# Fitting a helical minibinder to a Rhodococcus VOC domain protein

A site that mixes aromatic and aliphatic side chains with many acidic ones poses a chemical problem: a binder must cover the nonpolar surface without stripping water from charges and leaving them unpaired. The target here, a VOC domain-containing protein from Rhodococcus, presents such a site across strands, helices and loops.

Target sequence: MGKRTNVIDHVTFIYRKENLDAAQAELSAALGITDWDGPTEFERFGIIQVQSVSAGVELLAPTGDHGFIADYLKEHGEGFFALIYGVENLDKAVRETRARGIEPVLDGDGSPLVIDSMVGGADGGLAHPTWAGKVTVYKEVPLQPVAGLNLYLGEIEAVGN

Starting binder, 66 residues: DRRERRRRILDRLFRQAEALGEAREQALEFLFRILDADESGDDEEFSFAVRQFNYFIVYRANKKRR

In silico complex, binder last:
């Protein structure tokens, strides 16, 4: 068990459906990744996910021509989408980042936008299907664009070894 | 009170969608699919989709600022 702190927690890449298997194979060969979860198709949303929690790599692909992922591919092509930097305490890290002059993306009420992927976890919510039994905390705050990147601060705690 | 927590989450996501200007219709369409997953009891899709919705909002916000 632990948080990846003060290092990159994971990166997210987006590929066309027909290229997803090849991208997975190339990343496996390049990085030595052997523990992929998926592919998992979320049919209602038209999204396919493959990820390695231990390696910090997530791949997404759309199943069709419409939706957020398909729009991203049309505008930017395949490859890098986002980088998530691991922090020990998300609220503290966001405050410190703001003190250094970098603003988070804000929620409608003016507070930092917190994306909590364990929204139904231990407090009555859901485990993410590809993380079931693998993570206990998965909270992220996106930052306003930094150095041309879609950058997130993430408090992410793996269950485990 | 899981049901009440989910309603609060959905209310927040709808407020976020309504603030999106040009992307509002696309965001609302996605949110209605989240609501459908919640009503059907598909907890896997609900959790995943809430995460993807927030990524969608961030993507649109970054596009407008660039």

Every structure is predicted, and every effect comes from comparing computed interfaces rather than from measurement. The starting binder, which cannot be placed reliably on the target, is the first running best. Replacements always refer to the binder.

## 1. Q52M and F56Y

In this model, Q52M with F56Y appears to leave the binder better at binding the target. A credible complex emerges, with both residues on helix 3: M52 lies against target I47 and L60, and Y56 against target F68. Methionine plausibly suits that aliphatic patch better than a polar amide, although neither replacement is tested alone. Both are carried forward.

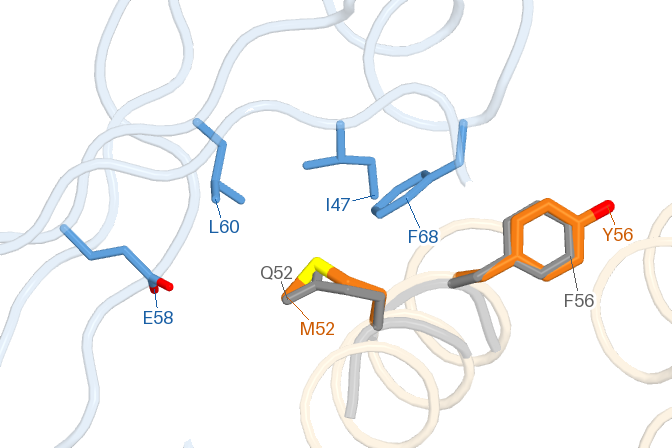
Q52M and F56Y near target I47, L60 and F68, with old side chains gray, new ones orange and target residues blue. These views use one predicted model apiece and draw its polar contacts as dashes; the text goes by what most predictions agree on, which may be fewer bonds.

## 2. R5Q and F48T

Next come R5Q and F48T, and the predicted call is sharply reduced binding. The binder no longer settles into a reliable position. Its R5 only grazed the target's G120 to D123 loop, whereas F48 rested on target F42, I47, Q49 and L60. Losing that ring is the likelier cause, since threonine covers much less surface. Neither replacement is kept.

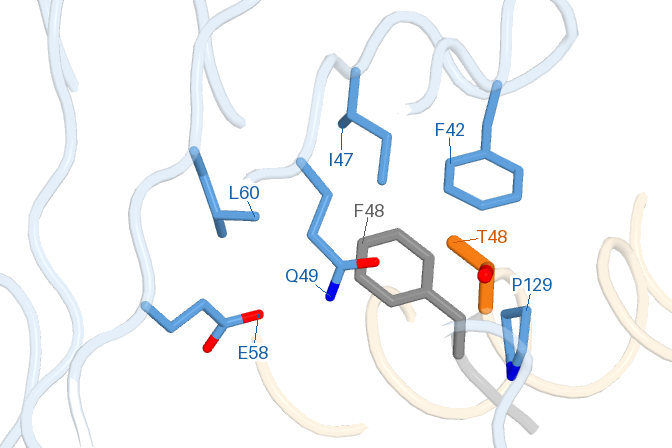
F48T beside target F42, I47, Q49 and L60.

## 3. Q16N and N54L

Against the running best, the predicted binding outcome for Q16N with N54L is a gain. On helix 1, N16 keeps the hydrogen bond to target D107 and adds one to the backbone of target G108. On helix 3, L54 meets target I115 as asparagine did, but now matches hydrocarbon with hydrocarbon. Binder R12 also gains a hydrogen bond to the target's V114 backbone. Either replacement could be responsible, and both stay.

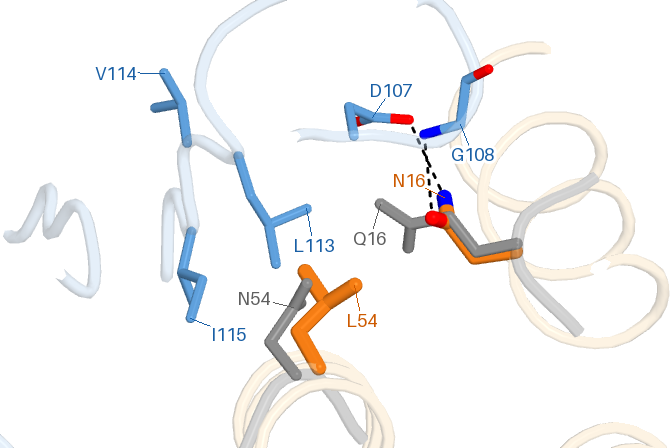
Q16N and N54L with target D107, G108, V114 and I115.

## 4. R2A and L54H

The binder bearing R2A and L54H underperforms the running best in prediction. A2 gives up only faint contact with target D123 and L126. H54 still touches target I115, but its polar ring is probably a poorer partner than leucine, and binder V58 parts from target V105. The design is set aside.

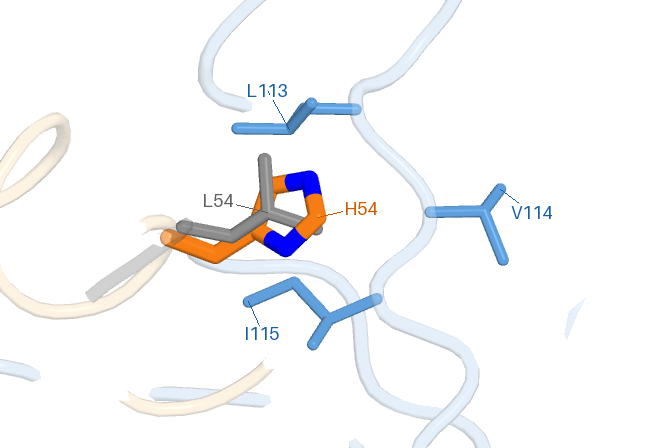
L54H next to target L113, V114 and I115.

## 5. R3N and Q26F

If R3N and Q26F are made, binding is expected to be poorer. Binder position 3 has no lasting contact in either form. On helix 2, Q26 merely brushed target D71, while F26 lies against target G67 and F68. The contacts do not explain the loss, and the running best stands.

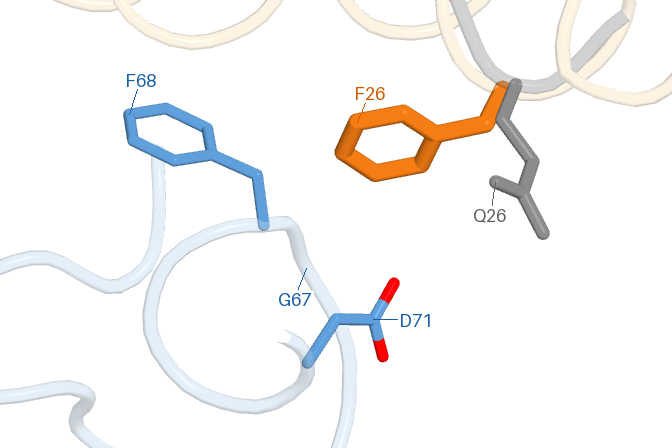
Q26F near target G67, F68 and D71.

## 6. Y55F

As modelled, Y55F appears to leave the binder worse at binding. Y55 sits among target F68, I115 and Y152 and hydrogen-bonds to target E140. Phenylalanine keeps those ring contacts and adds target F81, but cannot form the bond. Because only a hydroxyl is removed, that group seems valuable, and a new salt bridge from binder R51 to target E140 does not compensate. Tyrosine stays.

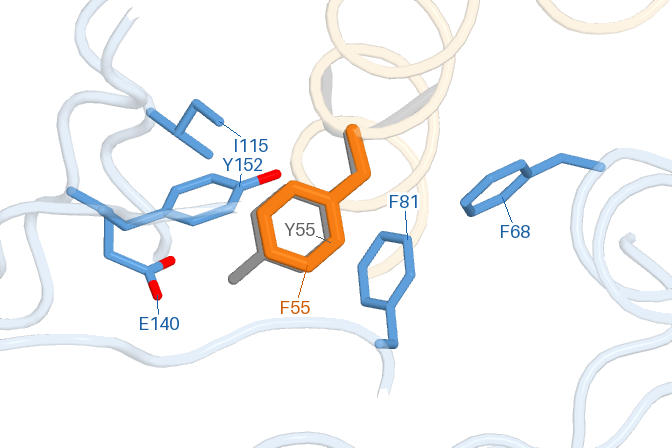
Y55F among target F68, F81, I115, E140 and Y152.

## 7. Y55P and V58K

For Y55P with V58K, the prediction is reduced binding. P55 touches target F68 and F81 but loses I115, E140 and Y152, and proline may also distort helix 3. K58 leaves target V105 and hydrogen-bonds to target N150 and the L143 backbone. These new bonds apparently fail to offset the losses, and both replacements are dropped.

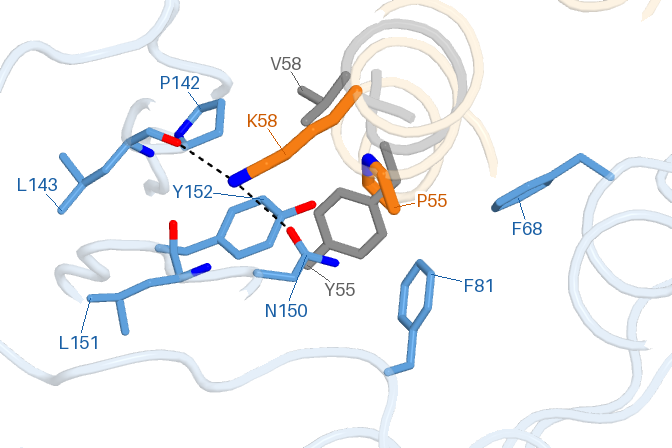
Y55P and V58K with target F68, F81, P142, L143 and N150.

## 8. R5K and F48S

The computed outcome for R5K with F48S, relative to the running best, is a loss. Binder position 5 stays positive and peripheral. S48 still reaches target F42, but no longer I47 or Q49. As in design 2, a small polar residue seems a poor substitute for the ring, though position 5 changes in both designs. Neither replacement is retained.

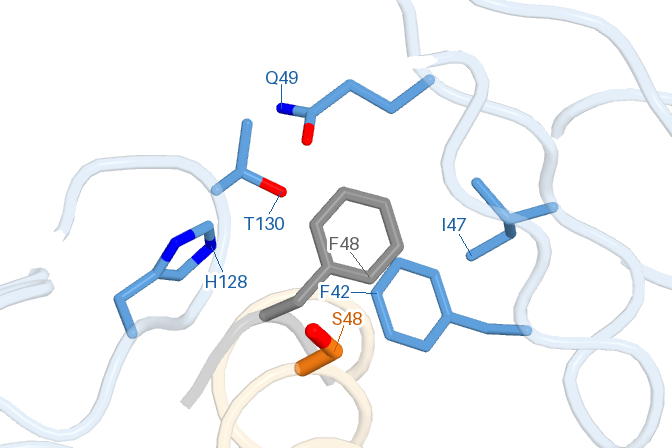
F48S beside target F42, I47 and Q49.

## 9. F30M and E44A

The binder bearing F30M and E44A is predicted to underperform the running best. F30 pressed against target F45, which M30 only skims, while the replacement at 44 shifts contact from target T130 to P129. Loss of the aromatic pairing is a reasonable explanation, but this design cannot separate the two effects. It is not taken forward.

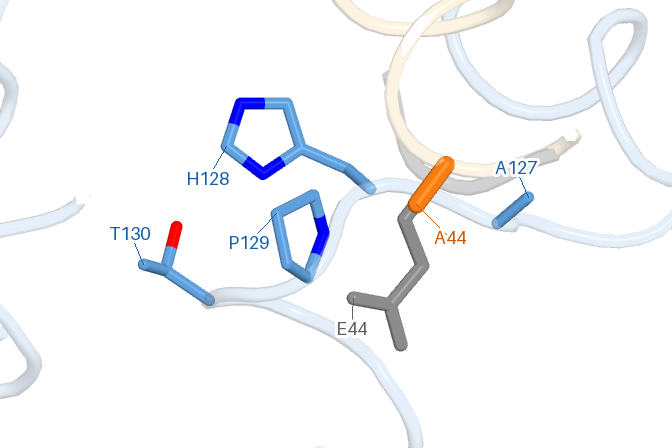
E44A near target H128, P129 and T130.

## 10. I9F

If I9F is made, predicted binding is far poorer. I9 rests on target V119, and the larger phenylalanine also reaches target I115. Meanwhile binder Y55 loses both its contact with I115 and its hydrogen bond to target E140. The new ring probably crowds the tyrosine out of place, showing how a local gain can cost an interaction on another helix. Isoleucine stays.

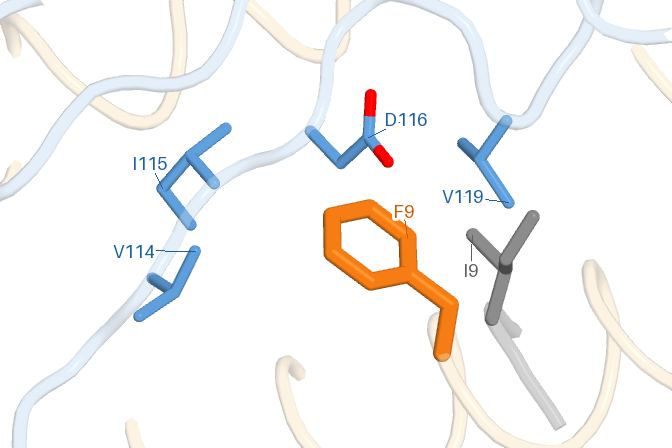
I9F next to target I115 and V119.

## 11. R6I and S47A

In the model, R6I with S47A appears to leave the binder much worse at binding. No dependable complex remains. Previously R6 lay against target L126, and S47 sat lightly by target S117 and the A127 to P129 stretch. Such modest contacts do not account for so large an effect. The pair is discarded.

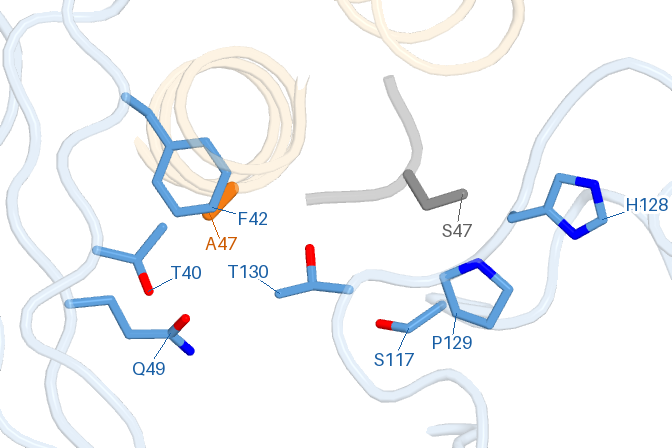
S47A, with the variant laid onto the earlier design's pose, near target S117, H128 and P129.

## 12. R6Y and A37Y

With R6Y and A37Y, the predicted call is weaker binding. Y6 loses the arginine's contact with target L126. Y37 keeps alanine's neighbours, target R44 and F45, and adds a hydrogen bond to R44. However, binder R33 stops packing against both, and binder I34 leaves F45, suggesting that the bulky ring displaces other helix 2 side chains. The running best is unchanged.

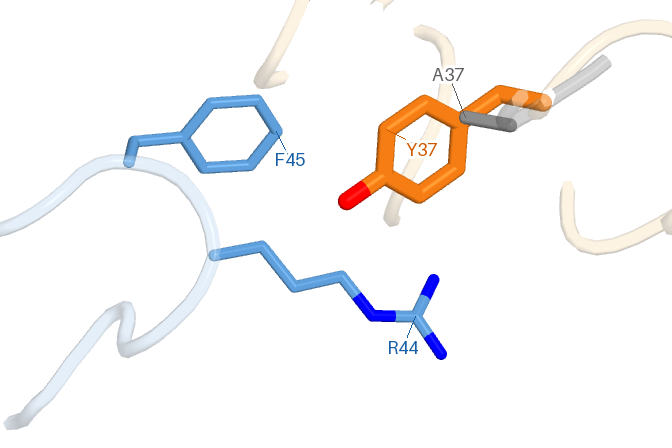
A37Y by target R44 and F45, with the old binder laid onto the new pose.

## 13. S47L and R51Q

Compared with the running best, the modelled outcome for S47L with R51Q is a loss. L47 finds nonpolar partners in target V119 and L126. Q51 remains against target W131, but trades the salt bridge with target E58 for hydrogen bonds to target S117 and H128. Depriving that acid of its countercharge may outweigh the additions. Both replacements are rejected.

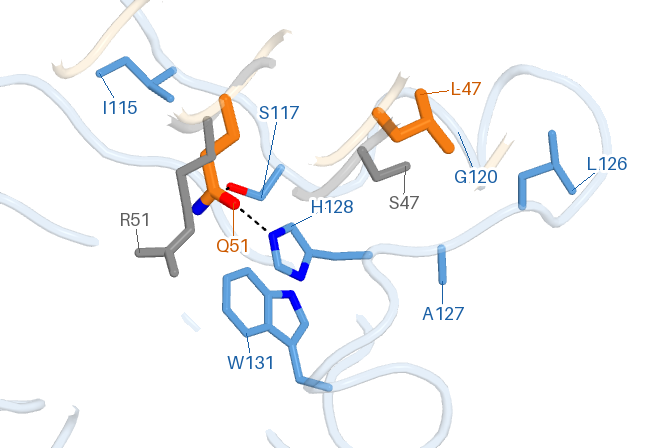
S47L and R51Q among target S117, L126, H128 and W131.

## 14. A49G and K63L

The binder bearing A49G and K63L outperforms the running best in prediction. Both positions actually lose contact: G49 scarcely reaches target F45, and L63 gives up a salt bridge with target E75. Elsewhere, binder S40 gains a hydrogen bond and D42 a salt bridge to target R44, while binder E45 bonds to the target's E43 backbone. A small repositioning may underlie the gain, though the same contacts did not rescue design 7. Both replacements are carried forward.

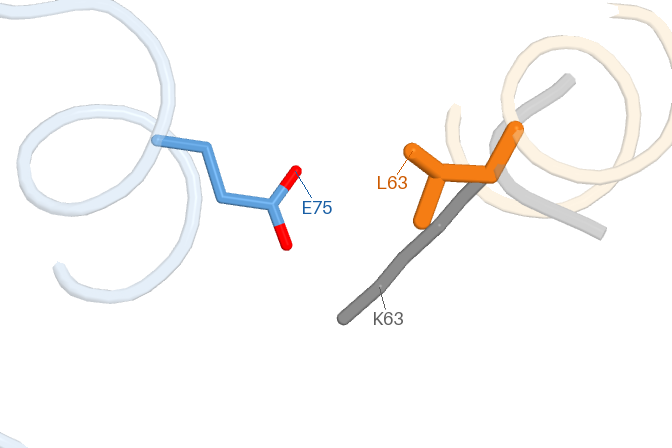
K63L beside target E75.

## 15. Y56S and A61I

If Y56S and A61I are made, binding is expected to be weaker. S56 still touches target F68, but offers much less surface than tyrosine. I61 fits against target V105 and P145, where alanine hardly reached V105, and binder Y55 loses target I115. Diminished aromatic packing may outweigh the new contact. Neither replacement is kept.

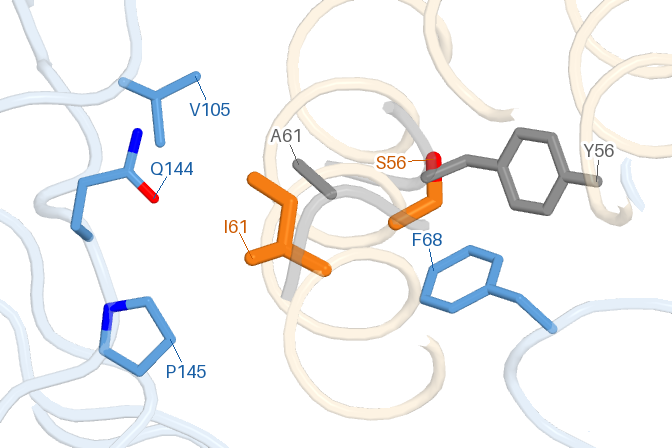
Y56S and A61I with target F68, V105 and P145.

## 16. N16E and D43P

In this model, N16E with D43P appears to worsen binding. N16 hydrogen-bonded to target D107, whereas E16 sets a negative charge beside that acid. P43 loses only glancing contact with target G120 and A122. Repulsion is the simplest reading, although proline could also alter helix 3. The running best stands.

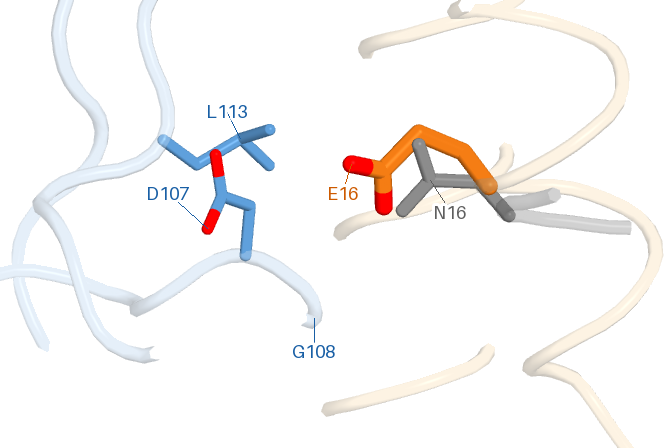
N16E near target D107, G108 and L113.

## 17. R12T and D36N

For R12T with D36N, the computed verdict is reduced binding. T12 still touches target D107, but loses the salt bridge to it and the hydrogen bond to the target's V114 backbone. N36 holds target R44 by a hydrogen bond in place of a salt bridge. Each replacement removes a complementary charge, so either could contribute. Both are dropped.

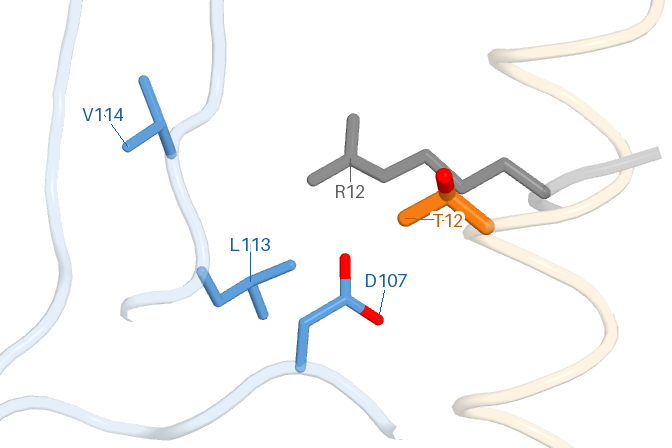
R12T with target D107, L113 and V114.

## 18. V58A

The predicted outcome for V58A, set against the running best, is a gain. Alanine keeps contact with target P142 while letting go of target V105. Binder I57 now meets target L113, and binder N62 hydrogen-bonds to the target's L143 backbone. The smaller side chain may let helix 3 settle closer, and alanine also favors a helix more than valine does. It is carried forward.

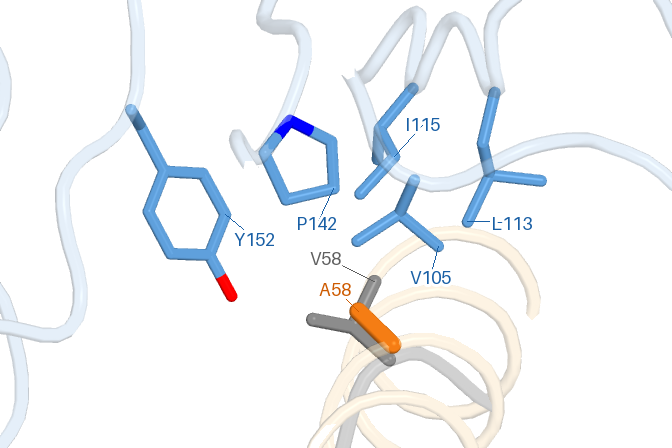
V58A among target V105, L113 and P142.

## 19. Q26M and E44A

The binder bearing Q26M and E44A is predicted to outperform the running best. M26 lies against target G67, replacing glutamine's faint contact with target D71. A44 only brushes target P129 and nearby residues, where glutamate packed against P129, and binder E45 gains contact with target F45. E44A also appears in the unsuccessful design 9, so its own contribution is uncertain. Both replacements are kept.

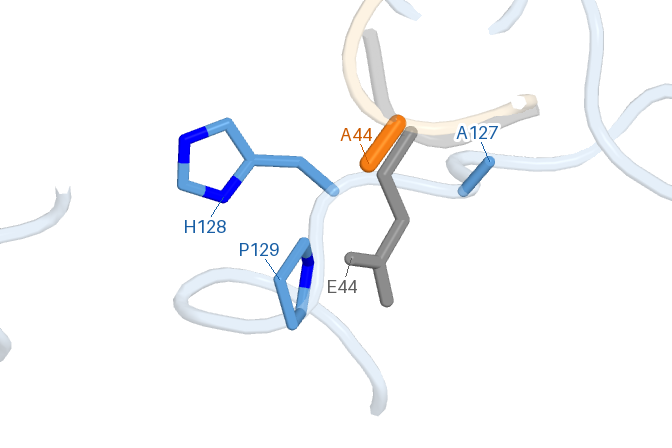
E44A beside target A127, H128 and P129.

## What the target wants from a binder

Design 19 is the overall best, combining Q16N, Q26M, E44A, A49G, Q52M, N54L, F56Y, V58A and K63L. Its predicted binding is far better than that of the start, and its interface is modelled with confidence.

Final sequence: DRRERRRRILDRLFRNAEALGEAREMALEFLFRILDADESGDDAEFSFGVRMFLYYIAYRANLKRR

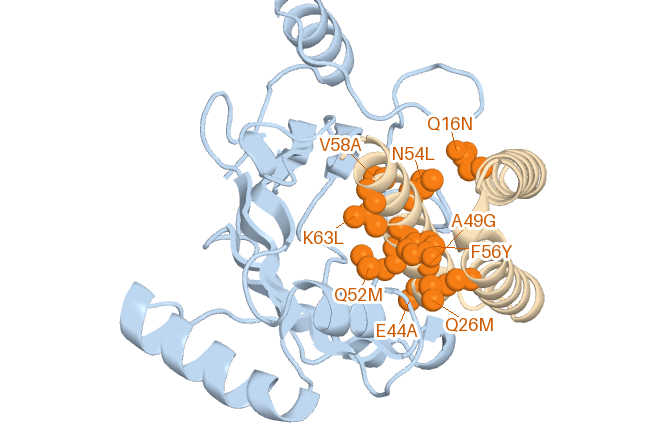
The final complex, with the target pale blue, the binder pale orange and side chains that differ from the start as orange spheres.

The predictions favor a largely nonpolar face on binder helix 3: F48 against target F42 and I47, M52 against target I47 and L60, L54 against target I115, and Y56 against target F68. Position 55 does best as tyrosine, whose hydroxyl reaches target E140, and position 58 as a small alanine by target P142. These two preferences, and that for isoleucine over phenylalanine at 9, rest on single replacements. The others are inferred from pairs.

Around this face, the predictions favor partners for the target's charges: binder R51 for target E58, binder R12 and neutral N16 for target D107, and binder D36 and D42 for target R44. They also favor keeping binder F30 against target F45, and both designs that replace binder R6 fare worse.

The choices to avoid, as modelled, are small polar residues at binder positions 48 and 56, histidine at 54, proline at 55, an acid at 16, and bulky rings at 9 or 37, where added contact comes at the expense of existing interactions.